The target is a phage-related protein.

Target sequence: MNEGESMQVQMPKVTIKSDVAMRTVTTKQGTQMPIYSQRAELESEKMRMEIEVIVDGLQQGYSVGAVKFWDVVSDLVPGRFGIDLSRKKTLVDANVSGSSRSLPSPAPASSSKGS

Starting minibinder sequence: NRREYLRQKRALYAGMRQYGEPIHAMLRSGKAPRQVIPGYVLEFLAYYMMKKRLRRQYDAAQQ

This is the structural model for those sequences.
């Protein structure tokens, strides 16, 4: 941990705690689809709790014990409280956080909760 | 119990609105996402995550 960069208030730390697990969810059309995820610990100045990190497949997970940082600002989307957070989390390494990123205009459609 | 869940959810929604609306206003005014007040983002995130935890606990209690 670099001593001089402890002030990263915008990017909570995410530590991967488990191997990838799969679960099945039912889409609103009744189709089952797999969700692959890992347990992780989210830590910030305001909170610490276990979270789920969605990954693309059983072979696409992070190493257990990997330390990542959640770029929360990149995952802000329009929502019912003015904003909401995307379900997919943008995780970066500490040494690659250049902090300057273009603003993508992502899909403006509010993500309705579906059915 | 359900009454307690709904009461707590309302409080968490109020917190999310308190911090989310200023973030939305900044973004609507054309500010880049990195110019959003970082403290507001972390506060919104705390309420958001507490709401998710509350829902998870309630769903688990439903079996």
């Amino acid at each position: 941990m670099n001593e001089g960069e402890s002030m990263q208030v915008q990017m909570p730390k995410v530590t991967i705690k488990s191997d990838v697990a799969m679960r099945t969810v039912t889409t609103k059309q009744g189709t089952q689809m797999p969700i692959y995820s890992q347990r992780a610990e989210l830590e910030s100045e305001k909170m610490r709790m276990e979270i789920e990190v969605i990954v693309d497949g059983l072979q696409q997970g992070y190493s257990v014990g990997a330390v990542k940082f959640w770029d929360v600002v990149s995952d802000l989307v329009p929502g019912r409280f003015g904003i909401d957070l995307s379900r997919k989390k943008t995780l970066v390494d500490a040494n690659v956080s250049g902090s300057s990123r273009s603003l993508p205009s992502p899909a403006p459609a509010s993500s309705s909760k579906g059915s | 119990n359900r009454r307690e869940y709904l009461r707590q959810k309302r409080a968490l929604y109020a917190g999310m609105r308190q911090y989310g609306e200023p973030i939305h206003a900044m973004l609507r005014s054309g500010k880049a996402p990195r110019q959003v007040i970082p403290g507001y983002v972390l506060e919104f995130l705390a309420y958001y995550m507490m709401k998710k935890r509350l829902r998870r606990q309630y769903d688990a209690a439903q079996q």

Every structure and outcome here is a computed prediction, and none has been measured.

## Mutant 1: position 17

With methionine in place of Arg17 in the binder's first helix, predicted binding is about the same. Methionine rests against target Phe81, which arginine only grazes, and binder Ala46 meets target Lys46. The added contact brings no clear benefit, so the starting design remains the incumbent.

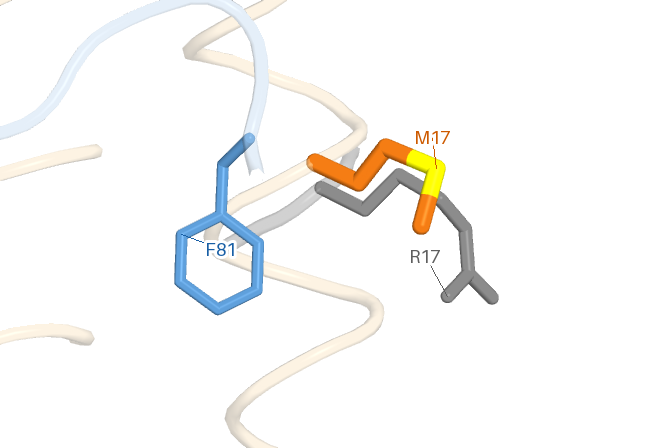
Methionine (orange) in place of binder Arg17 (gray), beside target Phe81 (blue). Dashes in these pictures mark polar contacts in a single prediction; some don't hold up in repeat predictions, and the text doesn't count them.

## Mutant 2: position 17

Predicted affinity with lysine in place of binder Arg17 is essentially unchanged. Lysine keeps the positive charge and the marginal contact with target Phe81. Binder Arg34 loses its salt bridge to target Asp71 and hydrogen bond to target Ser74, apparently at little cost. Arg17 stays.

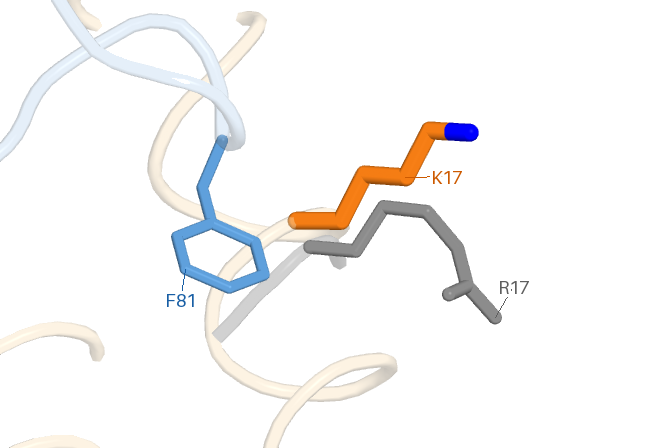
Lysine in place of binder Arg17, beside target Phe81.

## Mutant 3: position 13

The model suggests that glutamate in place of Tyr13, in the binder's first helix, leaves affinity higher than before. Both side chains lie against target Phe81, so that contact does not explain the gain. An acid may suit the positive charge of nearby target Arg80. Glu13 is carried forward.

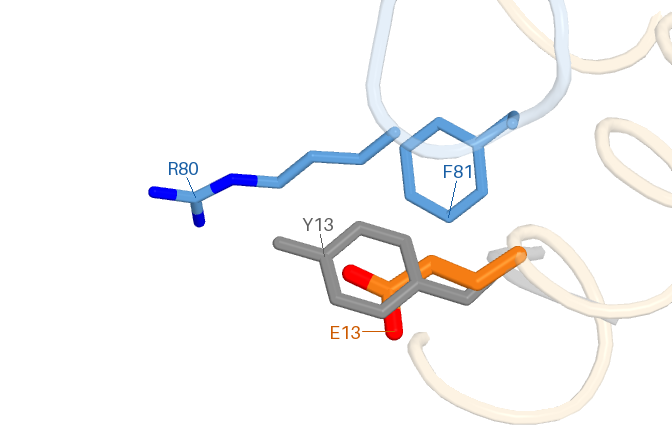
Glutamate in place of binder Tyr13, with target Arg80 and Phe81.

## Mutant 4: position 45

Tyrosine in place of Leu45, in the binder's second helix, makes for a worse predicted binder. Leucine sits against target Pro12 and Trp70. Tyrosine keeps Trp70, reaches target Leu42, Met49, Ile51 and Leu85, and hydrogen-bonds to target Lys89. However, the pose shifts, and the losses include binder Tyr48's contact with target Leu85. The ring is probably too bulky here, and Leu45 stays.

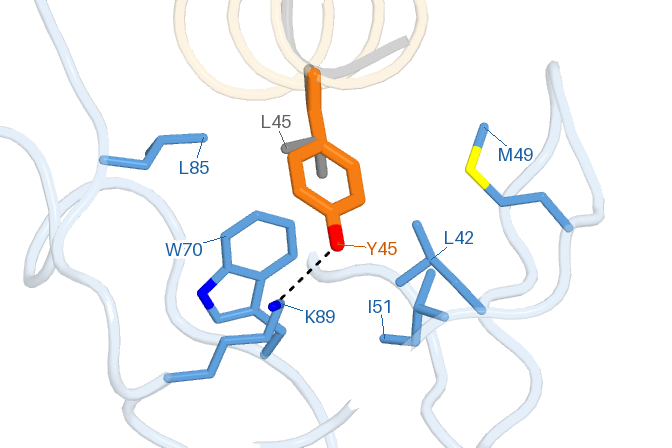
Tyrosine in place of binder Leu45, with the old binder overlaid on the new pose, near target Trp70, Leu85 and Lys89.

## Mutant 5: positions 27 and 45

The mutant with glutamate in place of binder Leu27 and lysine in place of binder Leu45 is predicted to bind far worse. Leu27 had covered target Leu76, and Leu45 target Pro12 and Trp70; now no reliable pose emerges. Burying charges on nonpolar surface is a likely cause, though the mutations' effects cannot be separated. Both leucines stay.

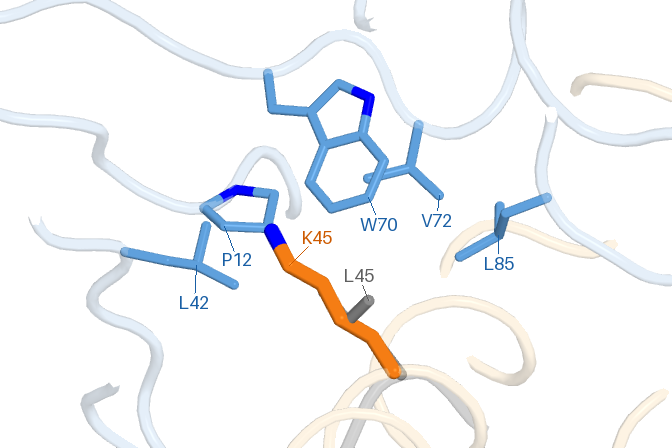
Lysine in place of binder Leu45, overlaid on the earlier pose, near target Pro12 and Trp70.

## Mutant 6: position 34

With tyrosine in place of Arg34 in the binder's second helix, binding is expected to hold about steady. In the incumbent, arginine only brushes target Met7. Tyrosine leans on target Val73 and hydrogen-bonds to its backbone, without evident advantage. Arg34 stays.

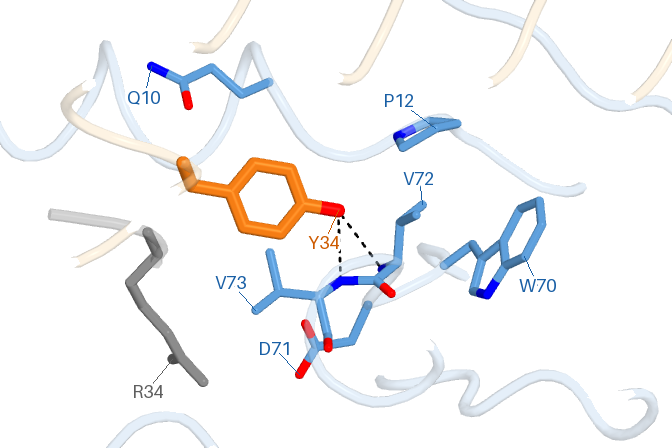
Tyrosine in place of binder Arg34, near target Asp71, Val72 and Val73.

## Mutant 7: positions 16 and 53

Computed affinity with glutamine in place of binder Met16 and phenylalanine in place of binder Arg53 is sharply reduced. Met16 had contacted target Phe81, and Arg53 target Met49, but the mutant cannot be placed with confidence. A polar amide may be a poor partner for Phe81, although either mutation could be responsible. Neither is kept.

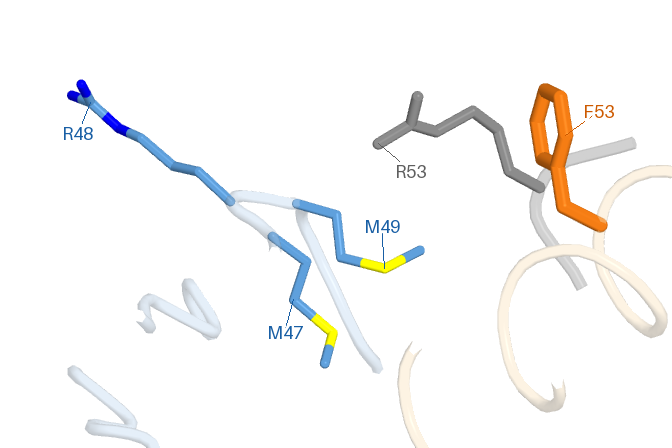
Phenylalanine in place of binder Arg53, with target Met47, Arg48 and Met49.

## Mutant 8: position 44

The model suggests that methionine in place of binder Phe44 lowers affinity. The ring projects from the second helix onto target Ile83 and Leu85, and without it the pose is uncertain. A flexible chain seemingly cannot replace that broad, rigid face. Phe44 stays.

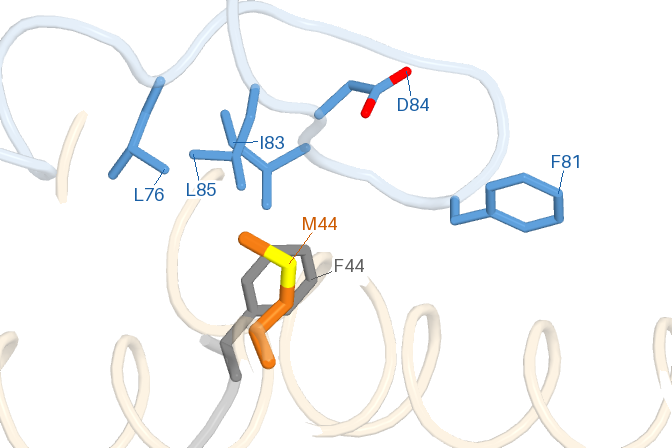
Methionine in place of binder Phe44, near target Ile83 and Leu85.

## Mutant 9: positions 24 and 41

Glutamate in place of binder His24, with alanine in place of binder Val41, makes for a better predicted binder. Position 24 still lies against target Gly82, while alanine only skims target Val72, where valine had packed. Binder Pro38 gains contact with target Val73, and binder Phe44 with target Asp84. A smaller residue at 41 may let the second helix settle closer, but neither mutation is tested alone. Both enter the incumbent.

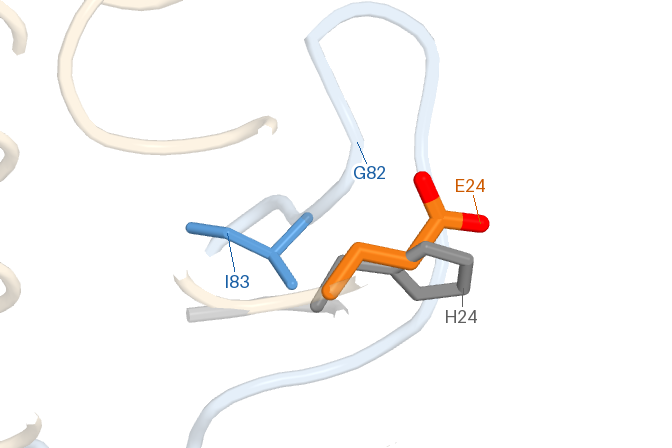
Glutamate in place of binder His24, with target Gly82 and Ile83.

## Mutant 10: positions 17, 42 and 46

The binder with proline in place of Arg17, phenylalanine in place of Leu42 and glycine in place of Ala46 is predicted to bind worse. Proline keeps contact with target Phe81, position 42 moves from target Gln10 and Pro12 to Ser44 and Lys46, and glycine hardly reaches target Met47. Proline and glycine both tend to destabilize helices, which may contribute. The incumbent stands.

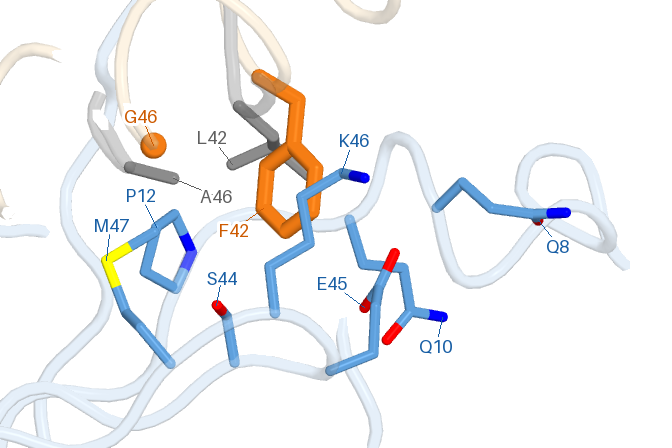
Phenylalanine and glycine in place of binder Leu42 and Ala46, near target Pro12, Ser44, Lys46 and Met47.

## Mutant 11: positions 13 and 41

With tyrosine in place of binder Glu13 and isoleucine in place of binder Ala41, predicted binding is greatly reduced. Tyrosine still meets target Phe81, and isoleucine presses on target Val72. The contacts that binder Pro38 and Phe44 gained in mutant 9 disappear, consistent with bulk at 41 holding the helix away. Undoing the favorable mutation at 13 probably costs something too. Glu13 and Ala41 stay.

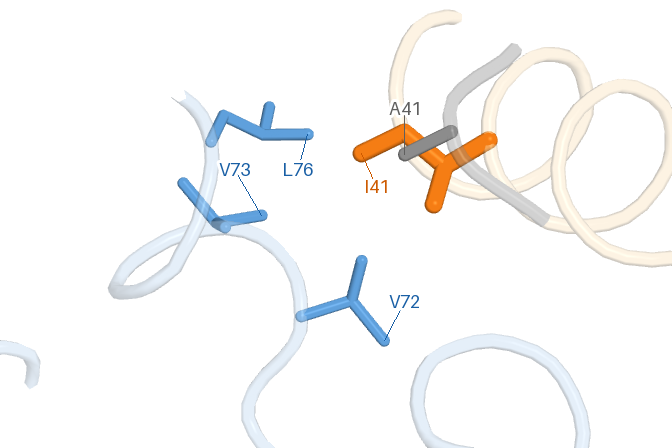
Isoleucine in place of binder Ala41, with target Val72, Val73 and Leu76.

## Mutant 12: position 46

Modelled affinity with tyrosine in place of binder Ala46 is improved. Alanine scarcely reaches target Lys46 and Met47 from the second helix, whereas tyrosine lies against Met47, and binder Leu42 picks up target Met11. The ring plausibly covers nonpolar surface that alanine leaves exposed. Tyr46 is carried forward.

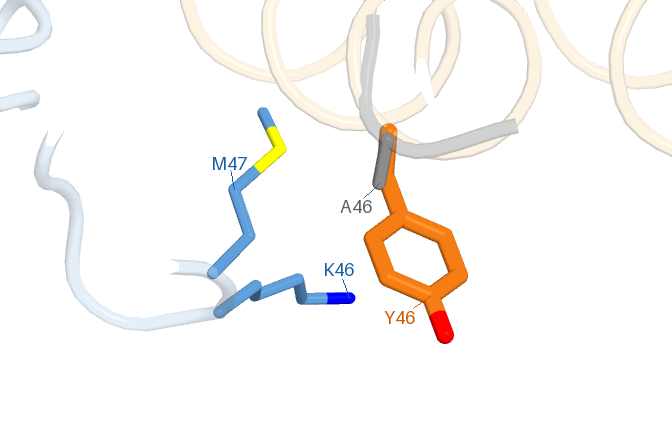
Tyrosine in place of binder Ala46, with target Lys46 and Met47.

## Mutant 13: position 48

The model suggests that phenylalanine in place of binder Tyr48 leaves affinity about where it was. Either ring rests on target Leu85, so the hydroxyl appears dispensable. The incumbent keeps Tyr48.

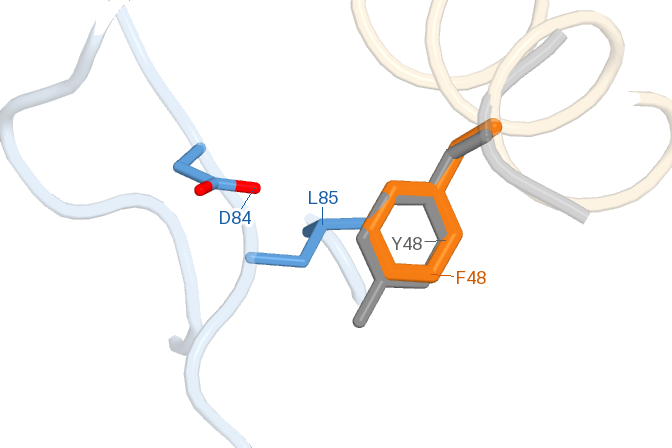
Phenylalanine in place of binder Tyr48, with target Asp84 and Leu85.

## Mutant 14: positions 16 and 23

Phenylalanine in place of Met16 and alanine in place of Ile23, both in the binder's first helix, make for a much worse predicted binder. The original residues contact target Phe81 and Ile83 respectively, while the mutant has no dependable pose. The ring may crowd Phe81, alanine may leave a gap over Ile83, or both. Neither is kept.

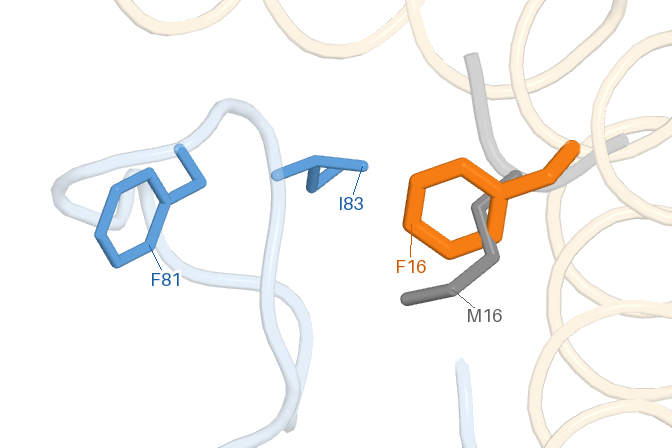
Phenylalanine in place of binder Met16, with target Phe81 and Ile83.

## Mutant 15: position 21

The mutant with serine in place of binder Glu21 is predicted to bind about as well. The hydrogen bond to target Phe81 runs backbone to backbone and survives, which probably explains why the side chain matters little. Glu21 stays.

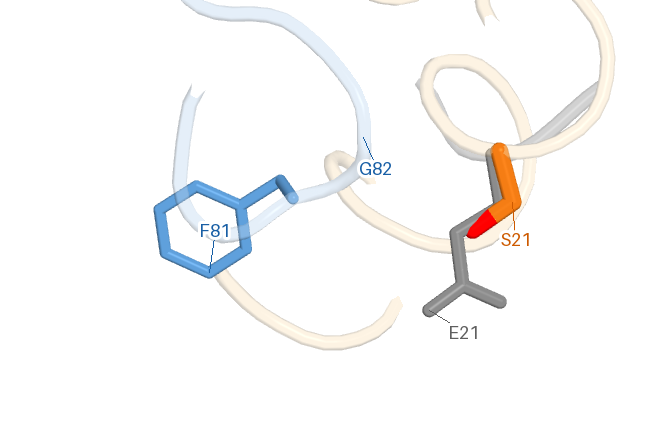
Serine in place of binder Glu21, with target Phe81 and Gly82.

## Mutant 16: position 23

With threonine in place of binder Ile23, binding is expected to fall steeply. Isoleucine covers target Ile83, and with threonine the binder's placement becomes unreliable. Threonine is also branched but is smaller and polar, suggesting a need for hydrophobic bulk that also fits mutant 14. Ile23 stays.

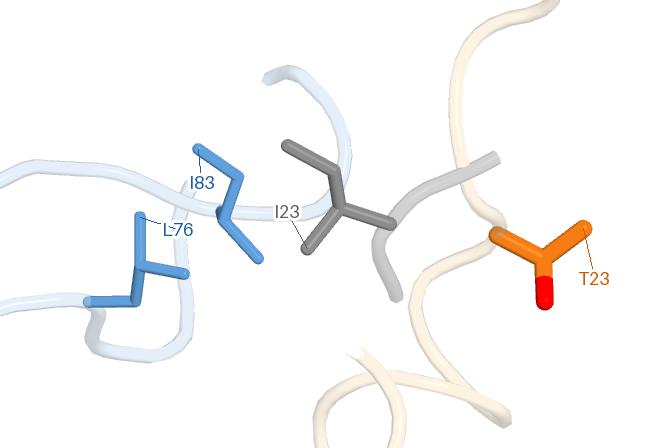
Threonine in place of binder Ile23, overlaid on the earlier pose, with target Leu76 and Ile83.

## Mutant 17: positions 1, 24 and 56

Predicted affinity for the target rises when the binder has glutamine in place of Asn1, alanine in place of Glu24 and alanine in place of Arg56. Position 1 has no lasting contact either way, and position 56 gives up a faint touch on target Met49 and Glu50. Ala24 remains against target Gly82, where a small, helix-favoring residue may fit well, but the contacts do not reveal which mutation helps. All three are carried forward.

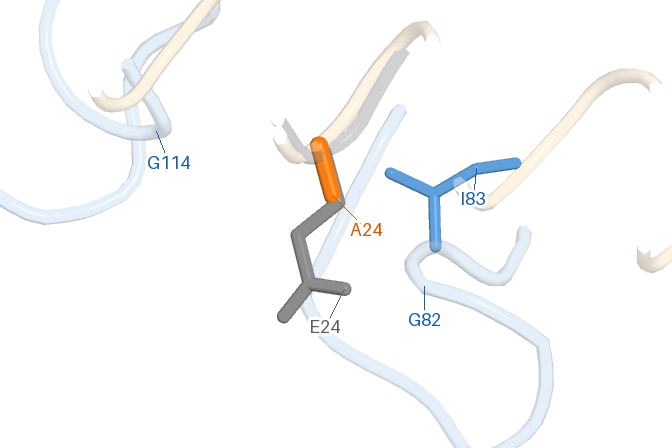
Alanine in place of binder Glu24, with the old binder overlaid on the new pose, near target Gly82 and Ile83.

## Mutant 18: position 38

The model suggests that leucine in place of binder Pro38 raises affinity. Leucine keeps proline's contacts with target Val9 and Val73, though not Gly98. Binder Arg34 now engages target Asp71, Val73 and Ser74, while binder Leu42 leaves target Met11. Leucine may both fit the valines better and steady the second helix. Leu38 is kept.

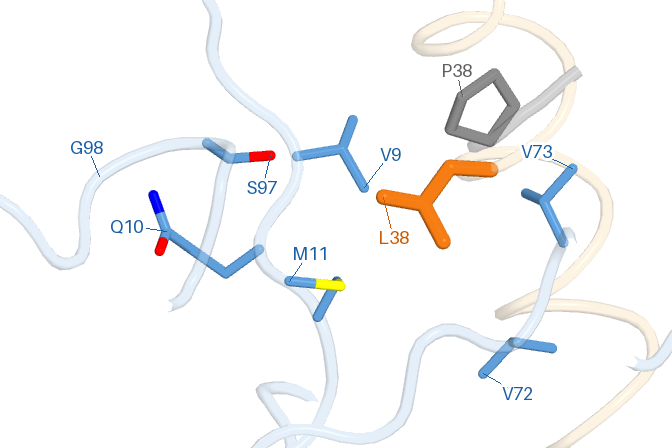
Leucine in place of binder Pro38, near target Val9, Val73 and Gly98.

## The resulting design

Mutant 18 is the best overall, with a confidently modelled interface and far better predicted binding than the start. It carries Gln1, Glu13, Ala24, Leu38, Ala41, Tyr46 and Ala56.

Final sequence: QRREYLRQKRALEAGMRQYGEPIAAMLRSGKAPRQVILGYALEFLYYYMMKKRLRAQYDAAQQ

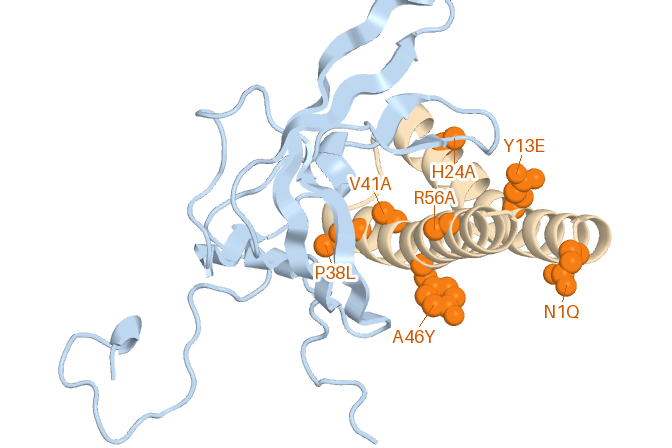
The final complex, with the target pale blue, the binder pale orange and side chains that differ from the start as orange spheres.

## What the predictions favor

The predictions favor hydrophobic coverage from both binder helices. On the first, Ile23 against target Ile83 has the clearest support. Binder Met16 on target Phe81 and binder Leu27 on target Leu76 also look worth keeping, though each is changed only alongside another mutation. Glutamate is preferred to tyrosine at binder position 13, and forms a salt bridge with target Arg80 in the final model.

On the second helix, they favor an aromatic ring at 44 over target Ile83 and Leu85, leucine at 45 against target Trp70, leucine at 38 against target Val9 and Val73, and tyrosine at 46 beside target Lys46 and Met47. Alanine seems to suit binder positions 24 and 41, on evidence from combined mutations only. The substitutions tried singly at 17, 21, 34 and 48 make little difference.

The predictions argue against polar or charged residues in the hydrophobic core of the interface, extra bulk at 45 and probably 41, and possibly new prolines or glycines within the helices. Added contacts alone do not ensure better predicted binding, especially when they displace existing ones.